Designing a minibinder for a bacterial type I restriction modification DNA specificity domain-containing protein

Target sequence: MSNIKVCKLQEICEFQLGYQFRRKPEYVSDGNYRIAQMKDIHNYTLNTSELSKVKLEDVKEDYLIDKGTVLFTPRGFNNGAALVMDKLENTIAAGLFYIIRVKDSSVLPEYITWYLNQKPAQKYFASNRAGTSIPTINIGFLKELEIKIPDLEVQEKIAHIFYLSLREKELTINLQEKKQQLIEAVLLEKINI

Starting binder sequence: MFKFSRSELKELMRLKLQIGKGLKDLDPSITDEDIKDAVRDSLSDFMDEDDEDDLEDEYRRFR

A model of the two together, with the target as the first chain:
């Protein structure tokens, strides 16, 4: 029988708002900081290959993200979590993110990312959206989310399967797209195009 | 004519087998044959006889 403890997210994680620009940032090739934006989130991970750069003075370390950081999207109807899998330097998260950092050595960031994207967490977020034109999950409400924490070995197995399944999904979509392209080509050829 | 990449299909076979092993580690009632059958069934629309041989090869390596 595995041991599963129930706790609030705030008991095992620390939270920070993403970096708030005072005005529209200028993206420059010689910037001293990289910035993670919504466009860089793919398959529940941060794609670090083409991060934009900005020039900023003395950004507080609170805003820096690195391997193991979890980025949460509070705005809108798709409140997802993404994991930073790469070691990073001088990289910040855009202000639309909440930054989640695991502070308990018995809990994996990969597991937190998985859990936040599952039905129990998603149902909790859906019931607690607030706002006027575009709903937003309050950071205090996020902190109060109940989460089930199994032993580390179970967390590792769950996270491993989860990330393999994301790659599997990507390859399956690629195969389906190629099949559709073939169908389209054959059909067009029938009418001499 | 467009052609499916055999290397991509083999990578997908490997991923599906790895996921199956992970699930078997969590639920011992799942057998190795259950995993192989599930992989074959999920890819049947993309497979020919050469791909079936590839699945058998990947399955043997997996075990």
């Amino acid at each position: 029988m595995s041991n599963i403890k129930v706790c609030k997210l705030q008991e095992i994680c620390e939270f920070q708002l993403g970096y708030q620009f005072r005005r529209k940032p200028e993206y420059v090739s010689d910037g001293n900081y990289r910035i993670a934006q919504m466009k860089d989130i793919h398959n529940y991970t941060l794609n670090t290959s083409e991060l934009s750069k900005v020039k900023l003075e003395d950004v507080k370390e609170d805003y820096l993200i690195d391997k193991g950081t979890v980025l949460f999207t509070p705005r809108g109807f798709n409140n997802g979590a993404a994991l930073v899998m790469d070691k990073l330097e001088n990289t910040i998260a855009a202000g639309l993110f909440y930054i989640i950092r695991v502070k308990d050595s018995s809990v994996l960031p990969e597991y937190i990312t998985w859990y936040l994207n599952q039905k129990p967490a998603q149902k909790y977020f859906a019931s607690n959206r607030a706002g006027t034109s575009i709903p937003t999950i309050n950071i205090g409400f996020l902190k109060e989310l109940e989460i089930k924490i199994p032993d580390l070995e179970v967390q590792e197995k769950i996270a491993h399967i989860f990330y393999l399944s994301l790659r599997e999904k990507e390859l399956t979509i690629n195969l389906q797209e190629k099949k559709q392209q073939l169908i389209e080509a054959v059909l067009l050829e029938k009418i001499n195009i | 004519m467009f052609k499916f990449s055999r290397s991509e299909l083999k990578e997908l076979m490997r991923l599906k087998l790895q996921i199956g092993k992970g699930l078997k580690d969590l639920d011992p009632s799942i057998t190795d044959e259950d995993i192989k059958d599930a992989v074959r069934d999920s890819l049947s629309d993309f497979m020919d006889e050469d791909d079936e041989d590839d699945l058998e090869d990947e399955y043997r390596r997996f075990r």

All structures and binding changes here come from computational prediction, with none measured experimentally.

1. Problem: The starting binder serves as the template, the best design so far. What does E11L+L15W do to it? Solution: It brings a large predicted loss. In the template, binder E11 forms a salt bridge with target R167 and touches L171, while binder L15 rests against both. The variant cannot be placed reliably on the target. Leucine cannot form the salt bridge and tryptophan may crowd the site, but their effects are not separated.

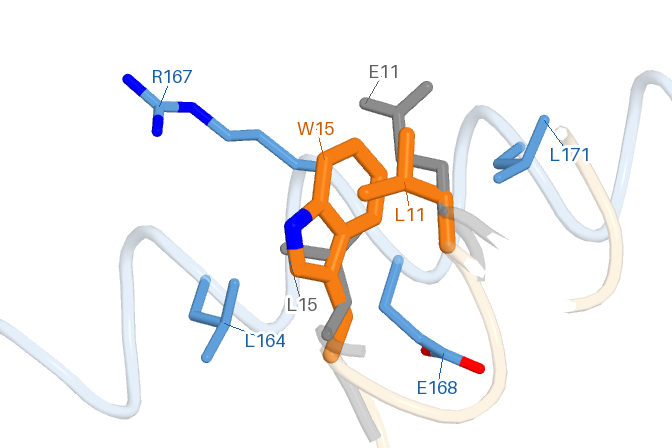
L15W and E11L near target L164, R167, E168 and L171, with old side chains gray, new ones orange and target residues blue. Dashes in these pictures mark polar contacts in a single prediction; some don't hold up in repeat predictions, and the text doesn't count them.

2. Problem: How does E11P+L12G+L26Q fare? Solution: The predicted loss is large, and the binding geometry is uncertain. Binder L12 lies against target E168 and L171, and binder L26 against target K157. Glycine removes a nonpolar side chain and proline removes the charge at 11. Both also tend to destabilize helices, so the binder's first helix may suffer.

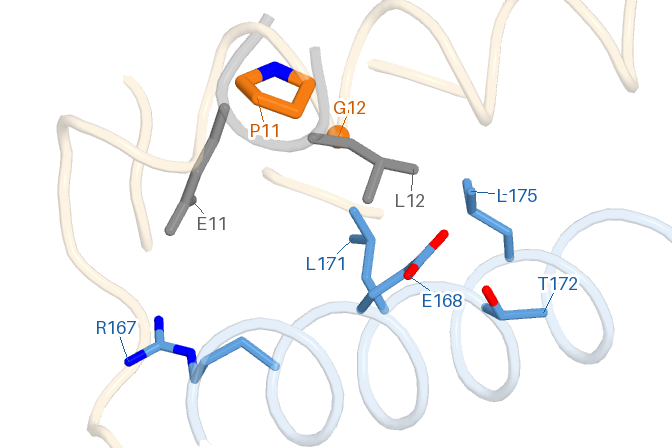
L12G and E11P beside target R167, E168, L171, T172 and L175.

3. Problem: What follows from F4Y+L15V+G22L? Solution: Predicted binding is essentially unchanged, so the template stays. Binder Y4 keeps the phenylalanine's contacts with target L175, K178 and K179. V15 trades target R167 and L171 for L164 and E168. L22 reaches target H160 and I161, where glycine only grazed I161, and binder Q18 picks up target L164. The added contacts bring no net benefit.

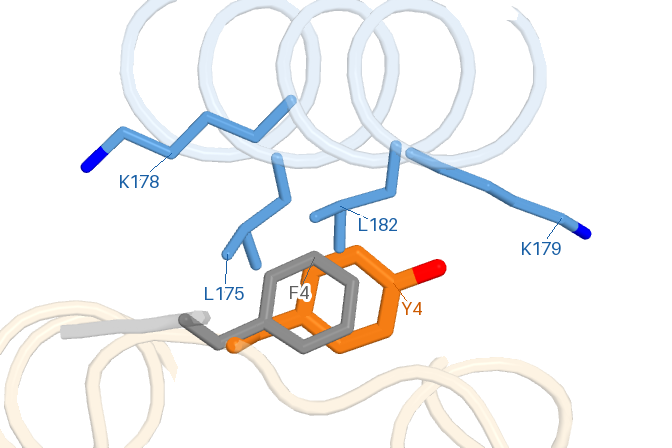
F4Y with target L175, K178, K179 and L182.

4. Problem: What is the effect of L12Y+L15Y? Solution: A large loss is predicted, with no dependable bound arrangement. Both binder leucines sit against target L171, about one helical turn apart. Two bulky rings with polar tips may not fit there, though either alone could be responsible.

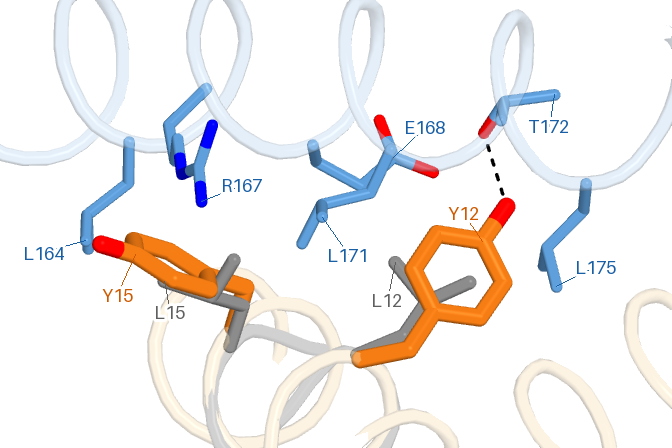
L12Y and L15Y near target L164, R167, E168, L171, T172 and L175.

5. Problem: How does F2Y+F4Y+L15E+F46M compare with the template? Solution: The result is a predicted loss. Binder Y2 adds target K179 to its L182 contact, Y4 leaves K178 and hydrogen-bonds to Q176, and E15 forms a salt bridge with R167. However, E15 also lies against the negatively charged target E168, and M46 keeps only L175 of the phenylalanine's target partners L175, Q176 and K179. These costs may outweigh the new polar bonds.

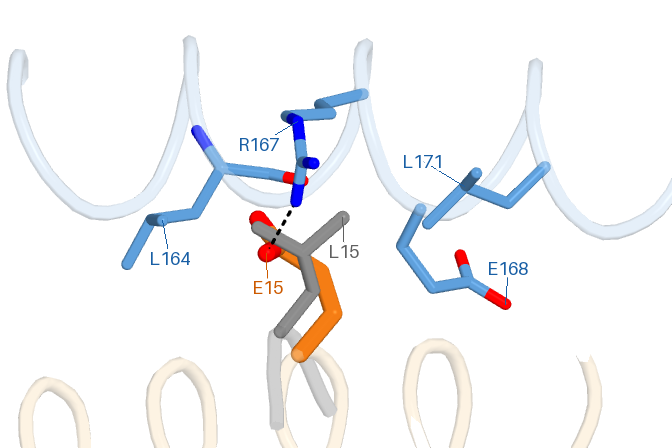
L15E among target L164, R167, E168 and L171.

6. Problem: What happens with E11A+L12I+L15P+D45L? Solution: This variant suffers a large predicted loss and has no trustworthy placement. Alanine gives up the salt bridge to target R167, isoleucine reshapes the side chain facing L171, and proline probably distorts the helix. Binder D45 only brushes target K179 in the template, making it a less likely cause.

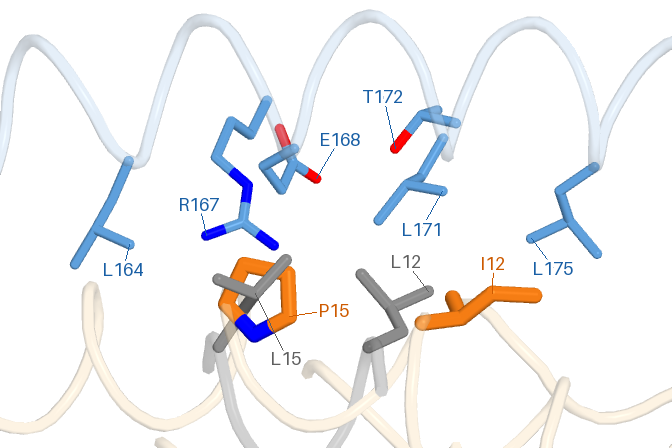
L15P and L12I near target L164, R167, E168, L171, T172 and L175.

7. Problem: What does S5G+K10R+L15V+D25E do? Solution: It yields a predicted gain and becomes the template. Binder V15 again shifts to target L164 and E168, the longer E25 settles against target K157, which aspartate hardly reached, and F4 adds target L182. Neither G5 nor R10 makes a lasting contact. Glutamate suits a lysine neighbor and favors helices more than aspartate does, which may help, but no substitution is isolated.

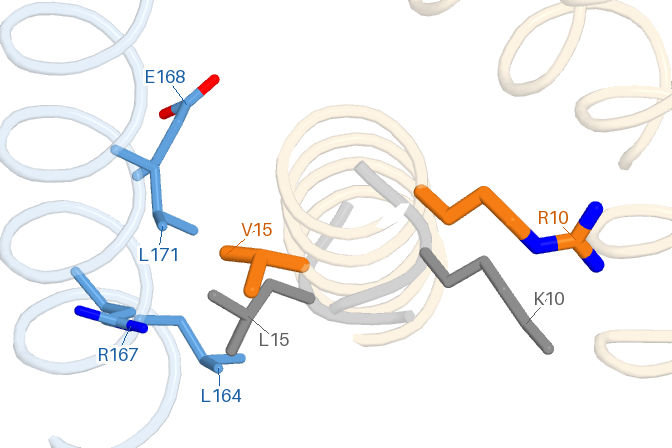
L15V and K10R, with target L164, R167, E168 and L171.

8. Problem: What comes of E8L+F46L? Solution: No appreciable change is predicted, and the template is kept. Binder position 8 exchanges its salt bridge to target K178 for packing against N174, L175 and K178. Meanwhile L46 loses target Q176 and K179, binder F4 loses K179, and V15 gains R167. Better packing at 8 may offset poorer packing at 46.

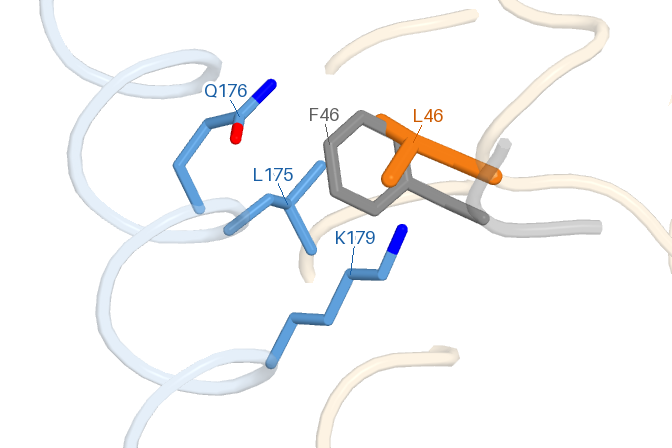
F46L facing target L175, Q176 and K179.

9. Problem: How does E8I+L17F+F62I fare? Solution: A gain is predicted, and all three substitutions enter the template. Binder I8 replaces the salt bridge with contacts to target L171, L175 and K178. Two leucines and a lysine's hydrocarbon stem are natural partners for isoleucine. Binder positions 17 and 62 have no steady target contact before or after, so I8 is the likeliest contributor, although indirect effects remain possible.

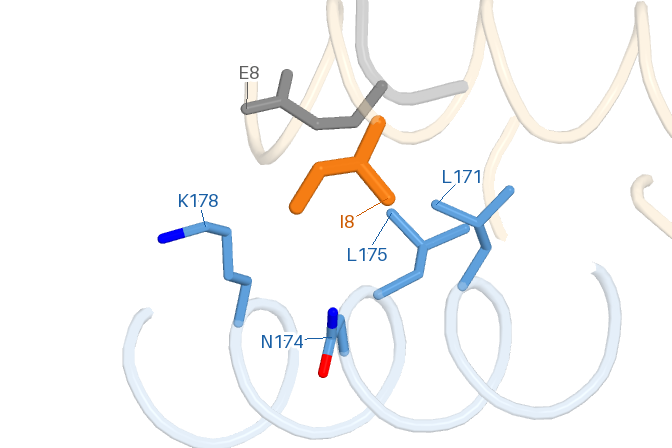
E8I against target L171, N174, L175 and K178.

10. Problem: What is the outcome of Q18M+L55F? Solution: The pair gives a predicted gain and is carried forward. Binder M18 touches target L164 as glutamine did, but offers that leucine a nonpolar partner. Position 55, in the binder's third helix, stays off the target. The contacts are unchanged, so they do not settle which substitution helps.

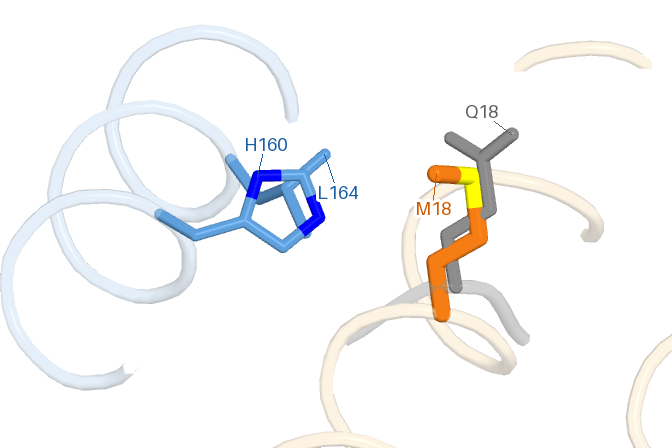
Q18M beside target H160 and L164.

11. Problem: What does G5F+L12V+G22I do? Solution: Binding shows a predicted loss. Binder F5 spreads over target L175, K178, K179 and L182, and I22 over K157, H160 and I161. Binder E25 also gains a salt bridge to K157, and D45 a backbone hydrogen bond to K179. Yet the shorter V12 loses target E168, binder I8 and V15 lose L171, and F4 loses K178. Added bulk toward the ends seems not to repay looser central packing.

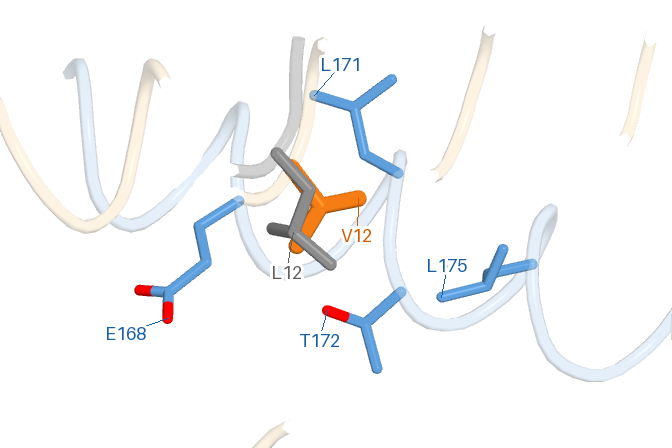
L12V near target E168, L171, T172 and L175.

12. Problem: How does I8E+F17L+D37N compare? Solution: It registers a predicted loss. Binder E8 recovers the salt bridge to target K178 but surrenders isoleucine's packing on L171, N174, L175 and K178. Binder L9, V15 and L26 also lose target contacts, though F4 gains one. Positions 17 and 37 remain off the interface. This supports a nonpolar residue at 8, with the caveat that 17 reverts too.

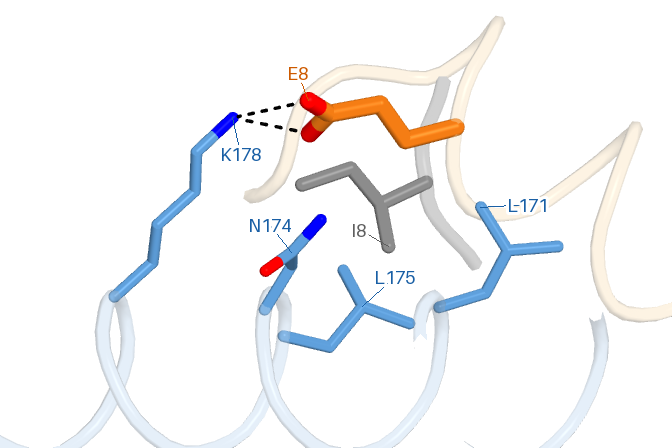
I8E with target L171, N174, L175 and K178.

13. Problem: What results from F2Q+F46Y? Solution: The prediction is about level, and the template stands. Binder Q2 lets go of target K179 and L182, and L9 loses L175. Y46 keeps target L175, adds K179 and hydrogen-bonds to Q176. Either F2 matters little or the tyrosine compensates for it.

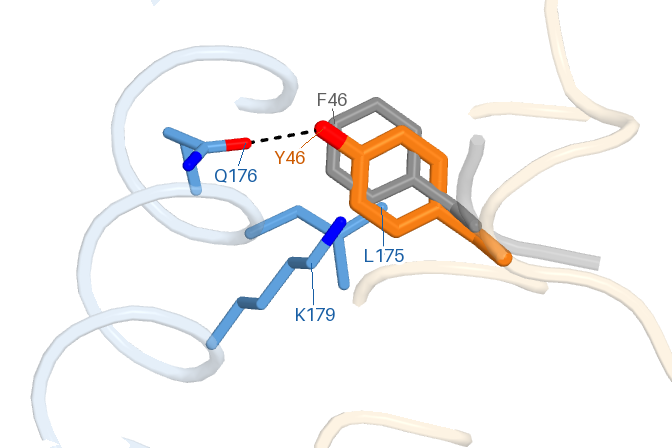
F46Y next to target L175, Q176 and K179.

14. Problem: What is the effect of F4Q+E11K+L12M+K16E? Solution: The variant takes a large predicted loss. Two salt bridges become like-charge pairs, binder K11 with target R167 and binder E16 with target E168, and repulsion is a plausible cause. In addition, M12 shifts from target E168 toward T172 and L175, Q4 scarcely reaches K178, and binder I8, L9 and V15 each lose a contact.

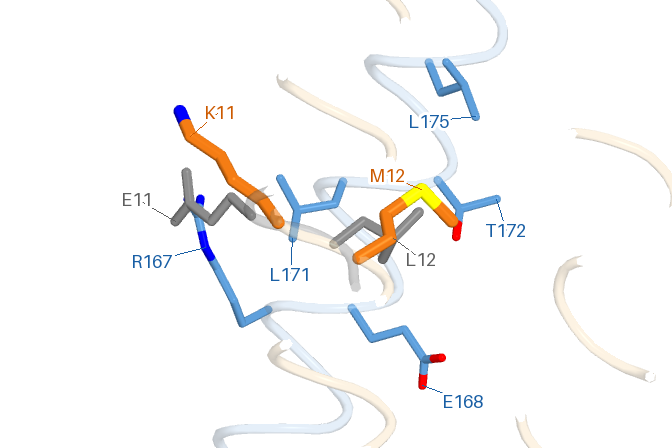
L12M and E11K beside target R167, E168, L171, T172 and L175.

15. Problem: How does F4Y+V15I+E25L fare? Solution: A predicted loss results. Binder Y4 still touches target K178, while I15 keeps L164 and E168 but swaps L171 for R167. L25 still lies against target K157, without a complementary charge. The lost charge or the altered fit at 15 could explain the decline.

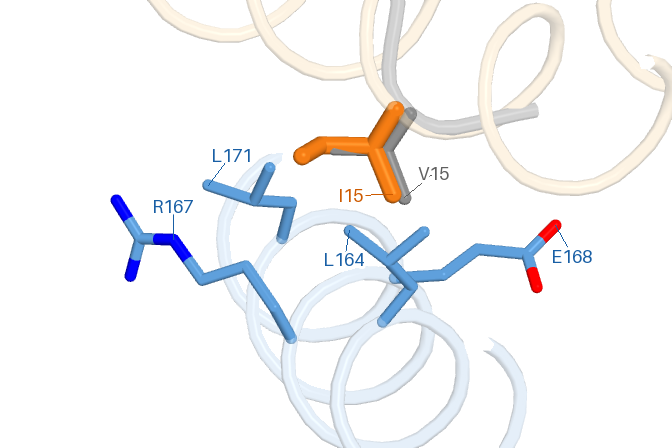
V15I among target L164, R167, E168 and L171.

16. Problem: What does L9F+G22S+E25A do? Solution: It produces a predicted loss. Binder F9 keeps the contact with target L175, and S22 meets the nonpolar I161 with a polar side chain. A25 almost leaves target K157, and binder I19 loses target S165. Removing E25 again accompanies a decline, though never as the only change.

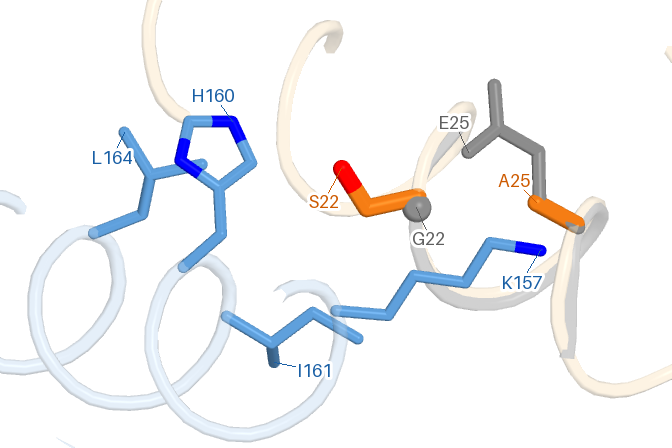
G22S and E25A near target K157, H160, I161 and L164.

The best design is variant 10, which carries S5G+E8I+K10R+L15V+L17F+Q18M+D25E+L55F+F62I. It shows a large predicted gain over the start, and its interface is modelled with confidence.

Final binder sequence: MFKFGRSILRELMRVKFMIGKGLKELDPSITDEDIKDAVRDSLSDFMDEDDEDDFEDEYRRIR

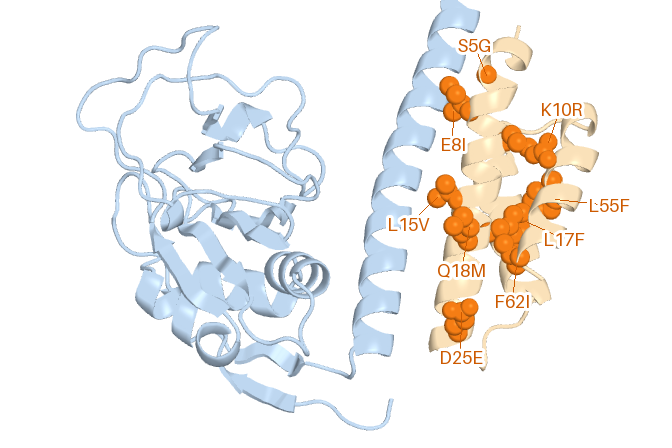
The final complex, with the target pale blue, the binder pale orange and side chains that differ from the start as orange spheres.

The predictions favor a binder helix laid along the helical stretch of the target from K157 to L182. Nonpolar side chains carry most of the interface: binder I8, L9, L12 and V15 around target L171 and L175, M18 and I19 at L164, and L23 and L26 at I161. Binder F4 meets target K178, and an aromatic residue at loop position 46 covers L175 and Q176. Complementary charges flank this strip, with binder E11 at target R167, K16 at E168 and E25 at K157.

The predictions argue most strongly for keeping binder E11 and L12, since every variant altering either shows a loss, though always alongside other substitutions. They also disfavor like-charge pairs, proline within the contact helix and large rings at 12 or 15. Extra bulk at 5 or 22 adds contacts without a predicted gain, so a close fit at the center appears to matter more than wider coverage.